A nanobody against a U2A'/phosphoprotein 32 family protein

The surface covered by this nanobody was a spread of strands and adjoining loops, where exposed hydrophobic side chains lay among acidic and basic ones. It belonged to a eumetazoan U2A'/phosphoprotein 32 family A C-terminal domain-containing protein.

The target sequence was: MVKLSAELIEQAAQYTNPVRDRELDLRGYKIPVLENLGATLDQFDTIDFSDNEVRKLDGFPLLKRLKTLLMNNNRICRIGENLEQSLPSLTELILTSNNIQELGDLDPLASVKTLTLLSLLRNPVTNKKHYRLYVINKIPQIRVLDFQKLYTLTTHSKRVRALAFSRHHS

The starting nanobody was: QVQLVESGGGLVQAGGSLRLSCAASGSDSRFNGMGWYRQAPGKQRDFLAVINILGEAKYADSVKGRFTISRDNAKNTAYLQMNSLKVEDTAVYYCAAGPTPNLRPEYWGQGTQVTVSS

Modelled complex:
């Protein structure tokens, strides 16, 4: 296990991508707890925490610039209730291969009004009855779920029927 | 194993057009970000364009207005429409993909040669 210290954050790989977004690479350090992220100085559009051991998606200071969180292959089972206060620009959240188990565990994401893209692939919650319908109704701001585009129709019943045909995905 | 396979390269006269395709396959081969890069002999690999799953695209200044990126999510395929080609567009063109549209690419294709003659 490796503490997510200010020193680790300062030493981790960082780069500017061709569209001028700043990215911080914190993959594969066996990090168990998110903390000390003030050391990023709010200078990143994307932080990649993939391949760590994080159990809880919380512990963020105010990061106004952060738009994308990659959390692939962690142990996340709980999402913090006030995430929108810390991450007011969060647009893309990738939670592929985590441990979110119950539909209600997703409820804190309802308040993240900026959230457009969400992946929960290979979480236990995707096996729950009516999983896609629950997410779409609870978090109606998302436009992509599990890398499948959601149809945004003016008629609610048409949207529900189109998504019901695609829910048998695993 | 994720695989990216480019096609559509070839020889074209200056002022002409080509359309490149990149088909992604393998487990977990759906990507939020798909994009195109190119590399001329003796030069660094240059970014050209990237597109997200919603169809929102970004371009390098050098190709803006001449190149258009698109994707077909059902076919897991990205396209690069290249118009008004110049001799300096001669390069190997690479498809790239990753989990976000603005990320460093995680996967690369083998490349397809585009040669623009005067």
């Amino acid at each position: 296990m490796v503490k997510l210290s200010a020193e680790l954050i300062e030493q981790a790989a960082q780069y500017t991508n061709p569209v001028r977004d700043r990215e911080l690479d914190l993959r594969g350090y066996k990090i168990p707890v998110l903390e000390n992220l003030g050391a990023t100085l709010d200078q990143f559009d994307t932080i990649d925490f993939s391949d760590n051991e994080v159990r809880k998606l919380d512990g963020f200071p105010l990061l106004k610039r952060l738009k994308t969180l990659l959390m692939n292959n962690n142990r996340i089972c709980r999402i913090g209730e006030n995430l929108e206060q810390s991450l007011p620009s969060l647009t893309e959240l990738i939670l592929t291969s985590n441990n979110i188990q119950e539909l209600g565990d997703l409820d804190p994401l309802a308040s993240v009004k900026t959230l457009t893209l969400l992946s929960l692939l290979r979480n236990p919650v995707t096996n729950k009855k009516h999983y896609r319908l629950y997410v779409i109704n609870k978090i109606p701001q998302i436009r992509v779920l599990d890398f499948q585009k959601l149809y945004t129709l003016t008629t609610h019943s048409k949207r529900v029927r189109a998504l019901a045909f695609s829910r048998h995905h695993s | 194993q994720v695989q990216l396979v480019e096609s559509g390269g070839g020889l074209v006269q200056a002022g002409g057009s080509l359309r490149l395709s990149c088909a992604a396959s393998g487990s977990d081969s759906r990507f939020n970000g798909m994009g195109w890069y190119r590399q001329a002999p003796g030069k660094q690999r240059d970014f050209l364009a990237v597109i997200n799953i919603l169809g929102e695209a970004k371009y390098a200044d050098s190709v803006k207005g001449r190149f258009t990126i698109s994707r077909d999510n059902a076919k897991n395929t990205a396209y690069l429409q290249m118009n008004s080609l110049k001799v300096e567009d001669t390069a190997v063109y690479y498809c790239a993909a990753g989990p976000t549209p603005n990320l460093r690419p995680e996967y690369w294709g083998q490349g397809t040669q585009v040669t623009v003659s005067s």

Structures and outcomes were computed, not measured, with each binding change reflecting how a structure prediction model scored the variant's interface. Numbering ran sequentially along each chain, not by an antibody scheme.

Of the nanobody's three binding loops, CDR1 initially reached target E92, R122 and F147, while CDR2 met V19, V144 and F147. CDR3 lay across target Y15, L70 and several charged residues. Each trial mutated the working design, the best nanobody so far.

Trial 1 changed D to Y at position 28, I to S at position 53 and N to D at position 102, and scored far below the start. D28 had formed a salt bridge with target R122, I53 had rested on V144 and F147, and N102 had hydrogen-bonded to N17 and D21. The variant could not be placed reliably, so lost pairing, lost packing and repulsion from target D21 were only possible explanations.

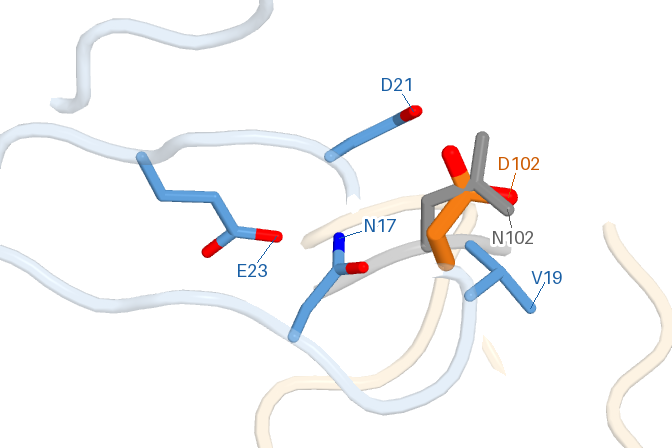
N to D at position 102 is shown near target N17, V19, D21 and E23, with the old side chain gray, the new orange and target residues blue. Throughout, dashed lines are the polar contacts of just the one model drawn; the text follows the consensus of the predictions, so the two can differ.

Trial 2, L to G at position 54 and R to S at position 104, also scored far below the start and gave no dependable pose. It removed side chains that had served the interface: L54 against target V144, and R104 against Y15 and the acidic D25 and D48.

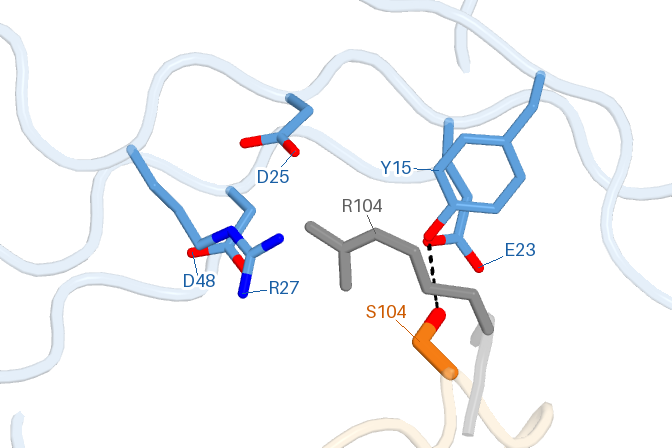
R to S at position 104 appears with target Y15, E23, D25, R27 and D48.

Trial 3 combined R to N at position 30, F to I at position 31 and P to L at position 101. It scored above the start and became the working design. In CDR1, N30 kept the contact with target F147, and I31 grazed that ring, whereas F31 had had no steady partner. In CDR3, L101 touched target E92 more lightly than proline had. Binder P99 shifted from target L70 to F147, R104 gained a hydrogen bond to Y15, and E106 lost its salt bridge to R27. No single mutation could be credited.

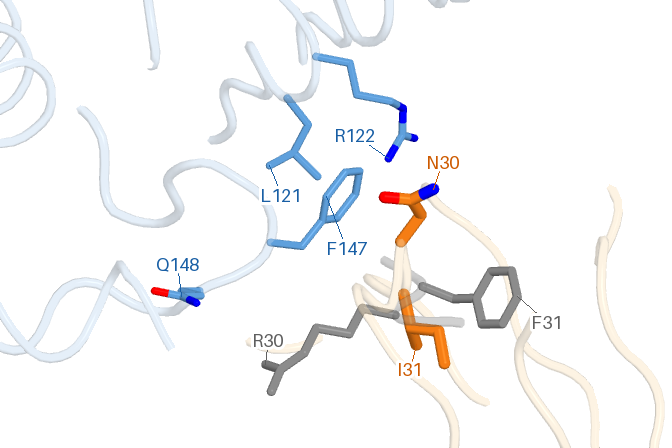
R to N at position 30 and F to I at position 31 appear with target L121, R122, F147 and Q148.

In trial 4, T to H at position 100 scored below the working design. Both residues lay against target L70, so the contacts left this unexplained, though the larger ring may have fitted less comfortably.

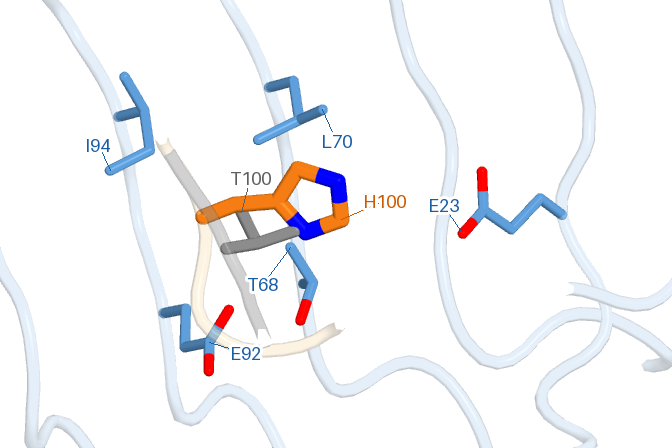
T to H at position 100 is drawn among target E23, T68, L70, E92 and I94.

Trial 5 changed N to G at position 102, scored above the working design and was carried forward. Asparagine had contacted target V19 and hydrogen-bonded to N17 and D21; glycine merely brushed N17, P18, V19 and E23. Target F147 picked up packing from binder I53 and lost it from P99. Glycine's small size or backbone freedom may have helped CDR3 settle, outweighing the lost bonds.

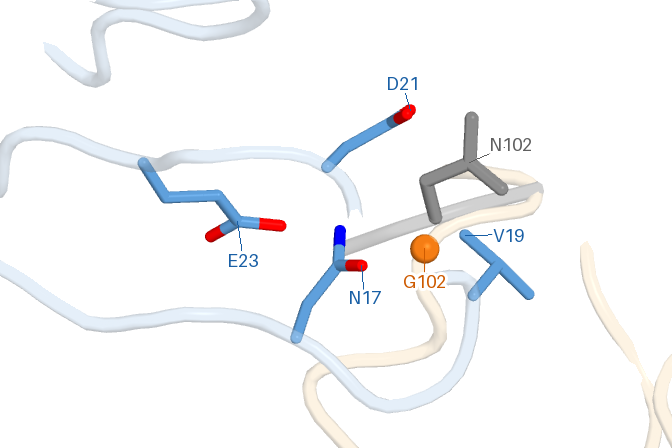
N to G at position 102 appears with target N17, V19, D21 and E23.

Trial 6, N to T at position 32, scored about level with the working design and was not kept. Either small polar residue nestled against target L117 and F147. Changes elsewhere may have cancelled out, including a new backbone hydrogen bond between binder L101 and target E92 and lost packing at target L70.

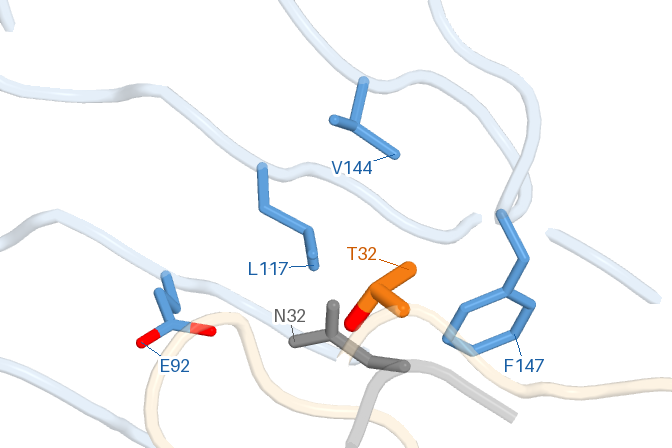
N to T at position 32 is shown beside target E92, L117, V144 and F147.

Trial 7 changed S to A at position 29, N to D at position 30 and T to S at position 100. The score hardly moved, and the working design stayed. Position 29 still skimmed target L121 and F147, and position 30 still leaned on F147. Serine, lacking threonine's methyl group, met target T68, L70 and E92 only lightly.

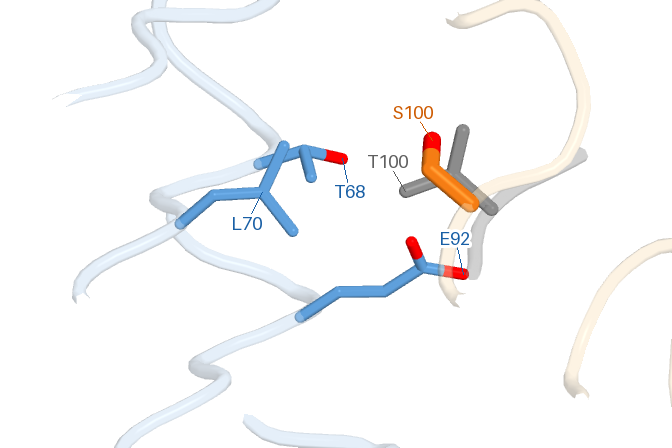
T to S at position 100 appears with target T68, L70 and E92.

With L to P at position 54, trial 8 scored below the working design. Leucine had spanned target R143, V144 and K149, but proline kept only V144. Its shorter reach probably mattered, and its ring may also have constrained CDR2.

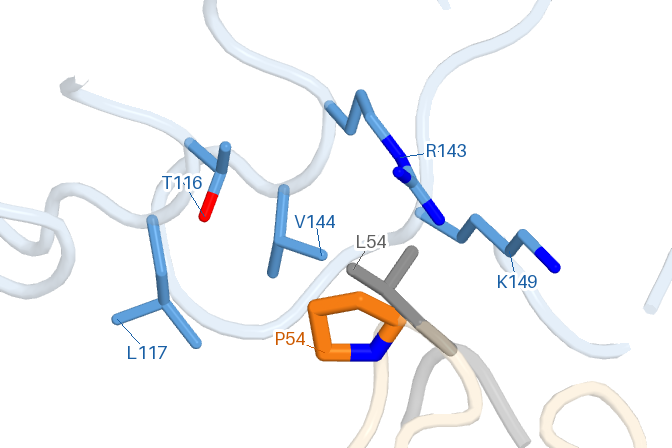
L to P at position 54 is drawn near target R143, V144 and K149.

Trial 9 paired I to K at position 31 with L to W at position 101 and scored far below the working design. Glancing contacts with target F147 and V19 gave way to K31 lying against F147 and W101 hydrogen-bonding to E92. Binder T100 moved from target L70 to I94. Despite new contacts, a charge beside an aromatic patch or tryptophan's bulk may have been costly.

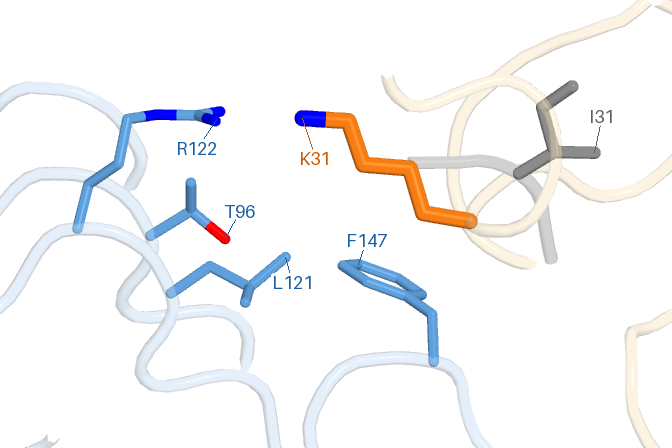
I to K at position 31 appears with target T96, L121, R122 and F147.

Trial 10 changed K to R at position 58, L to I at position 101 and R to L at position 104, scoring below the working design. R58 kept target V19 and gained a salt bridge to D21, but approached the positive K67. I101 had no steady partner. L104 still lay against target Y15, yet lacked arginine's hydrogen bond to it and salt bridges to E23 and D48, a plausible cost.

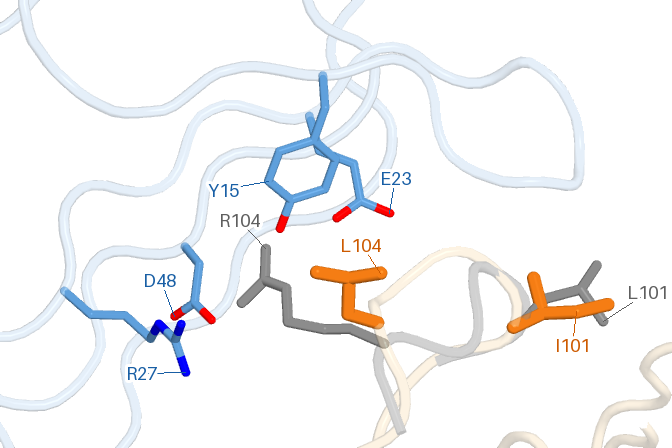
R to L at position 104 and L to I at position 101 appear with target Y15, E23, R27 and D48.

In trial 11, N to Y at position 32 and I to K at position 53 scored far below the working design. Y32 kept its packing and added a hydrogen bond to target E92. Where I53 had covered target V144, F147 and K149, lysine retained only F147, suggesting that a charged chain suited this patch poorly.

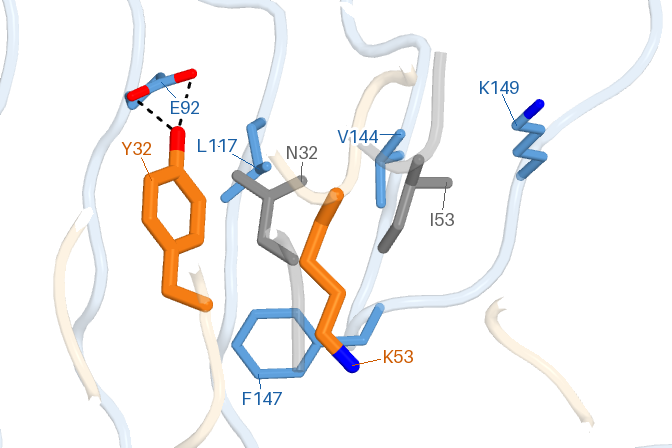
N to Y at position 32 and I to K at position 53 appear with target E92, L117, V144, F147 and K149.

Trial 12 combined N to Q at position 32, I to V at position 53 and L to Y at position 101. Its score fell far below the working design's. Q32 also added a hydrogen bond to target E92, the shorter V53 held only V144, and Y101 grazed E92 instead of V19. Thinner CDR2 packing or crowding at position 32 could have contributed.

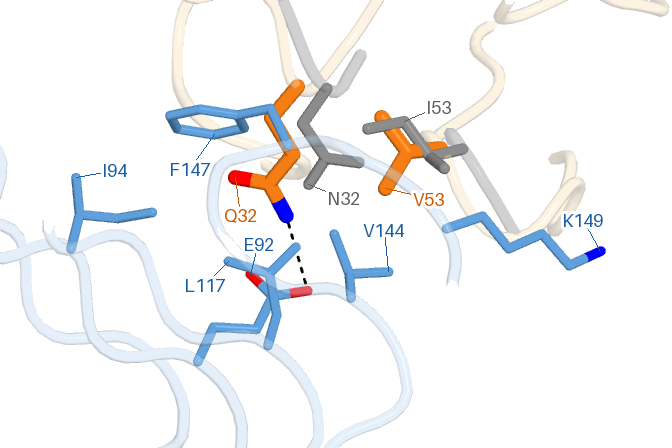
I to V at position 53 and N to Q at position 32 appear with target E92, L117, V144, F147 and K149.

Trial 13, P to L at position 99 and G to K at position 102, scored below the working design. L99 met target F147 more fully than proline had. K102 formed a salt bridge with target D21, while binder R104 lost its own with E23. Replacing both proline and glycine may have disturbed the shape of CDR3.

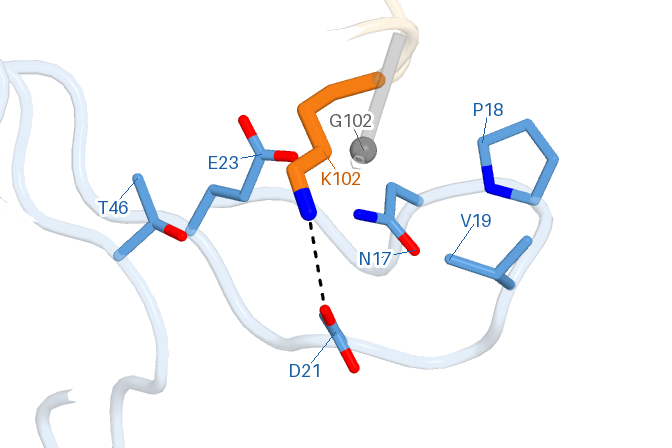
G to K at position 102 is shown near target N17, P18, V19, D21 and E23.

Trial 14 changed G to Y at position 102 and R to L at position 104, and came in below the working design. Y102 replaced glycine's faint contacts with packing against target V19 and a backbone hydrogen bond to N17. L104 again kept target Y15 but gave up arginine's polar bonds. Either mutation could have been responsible.

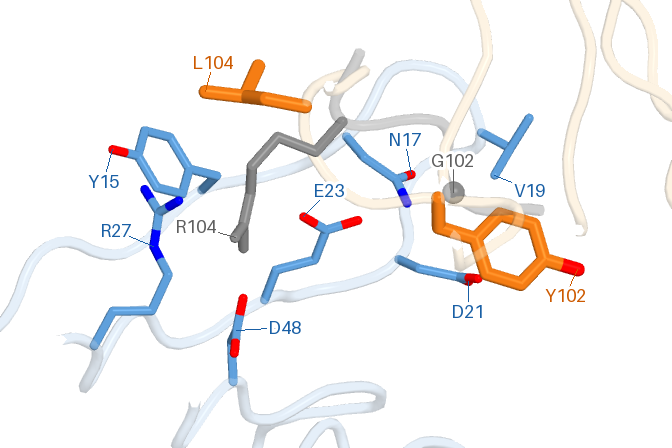
R to L at position 104 and G to Y at position 102 appear with target Y15, N17, V19, E23 and D48.

Trial 15, I to R at position 31 and L to Y at position 54, scored far below the working design. Larger, more polar side chains replaced those facing target F147 and the R143, V144 and K149 patch. The predicted placement was too uncertain to reveal a cause.

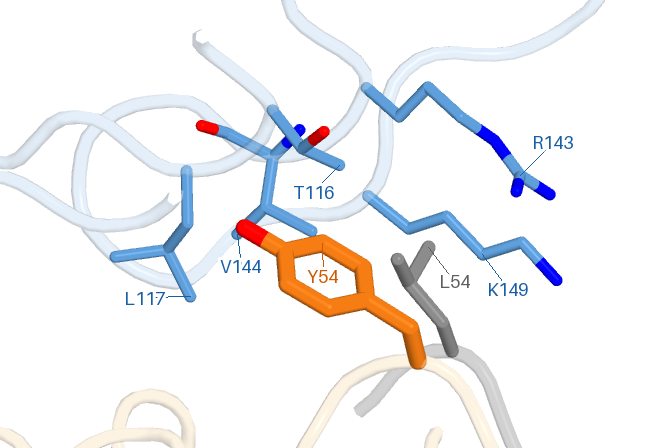
L to Y at position 54 is overlaid on the earlier design's pose, near target R143, V144 and K149.

In trial 16, N to Y at position 32 and T to L at position 100 sent the score far below the working design's. Y32 kept target F147 but lost L117, and L100 left L70, only skimming T68, E92 and L117. The larger residues packed less, perhaps for lack of room.

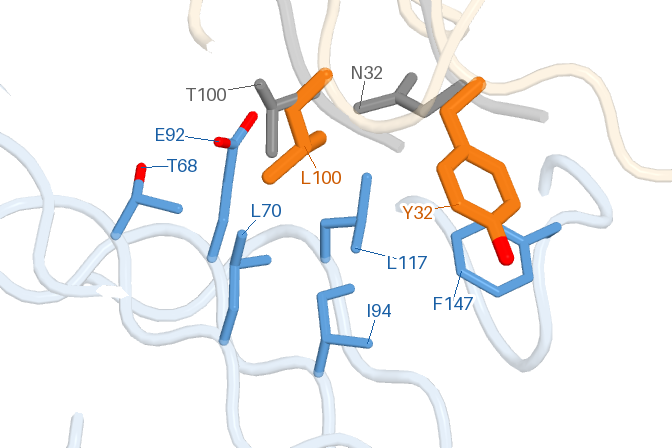
T to L at position 100 and N to Y at position 32 appear with target T68, L70, E92, L117 and F147.

Trial 17 changed L to F at position 101 and E to A at position 106, scored above the working design and was kept. F101 settled against target V19, which leucine had only brushed, and neither residue at position 106 made steady contact. Binder P99 regained packing with target F147, while R104 lost its salt bridge to D48. Better hydrophobic contact or one less negative charge might have helped, but neither was tested alone.

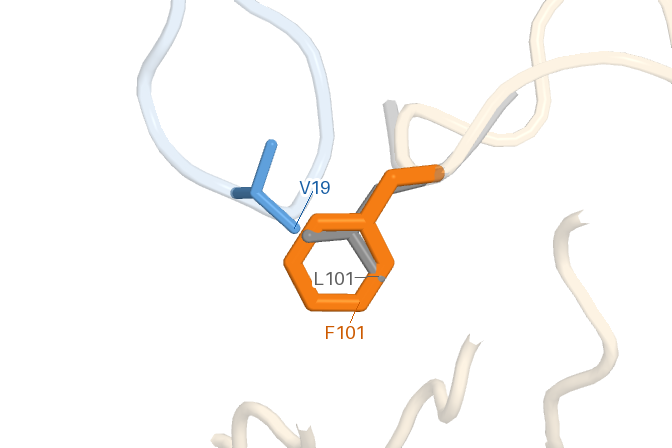
L to F at position 101 is shown with target V19.

That variant was the best overall and scored far above the start, carrying N30, I31, F101, G102 and A106 in a confidently predicted interface.

Its sequence was: QVQLVESGGGLVQAGGSLRLSCAASGSDSNINGMGWYRQAPGKQRDFLAVINILGEAKYADSVKGRFTISRDNAKNTAYLQMNSLKVEDTAVYYCAAGPTFGLRPAYWGQGTQVTVSS

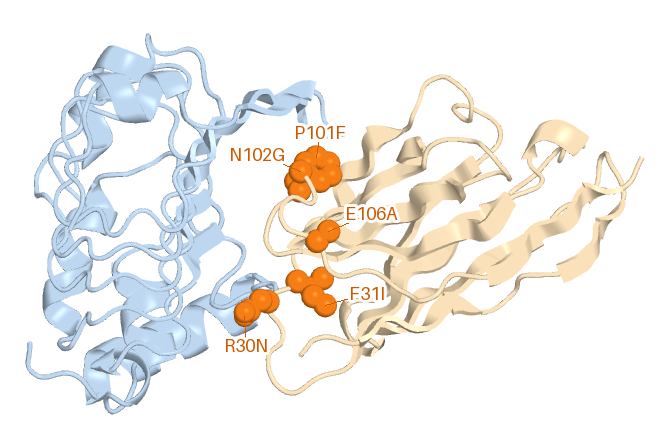
The whole final complex is shown with the target pale blue, the binder pale orange and side chains that differ from the start as orange spheres.

The predictions favored a binder that covered the target's hydrophobic patches with closely fitting side chains. Aliphatic I53 and L54 covered target V144 and its neighbors, while N30, N32 and P99 gathered around target F147. Across the site, aromatic F101 joined K58 at target V19, and framework F47 met P18. Acidic D28 and D61 paired with target R122 and R20, and the long, basic R104 lay against Y15 and E23.

They also favored small residues: glycine at binder position 102, asparagine or threonine at 32, and threonine or perhaps serine at 100. The clearest things to avoid were histidine at 100 and proline at 54. Combined mutations argued, less directly, against bulk at 32 or 102, positive charge at 31, a shorter or charged residue at 53, and losing arginine at 104. Extra hydrogen bonds and salt bridges were no guarantee of better predicted binding.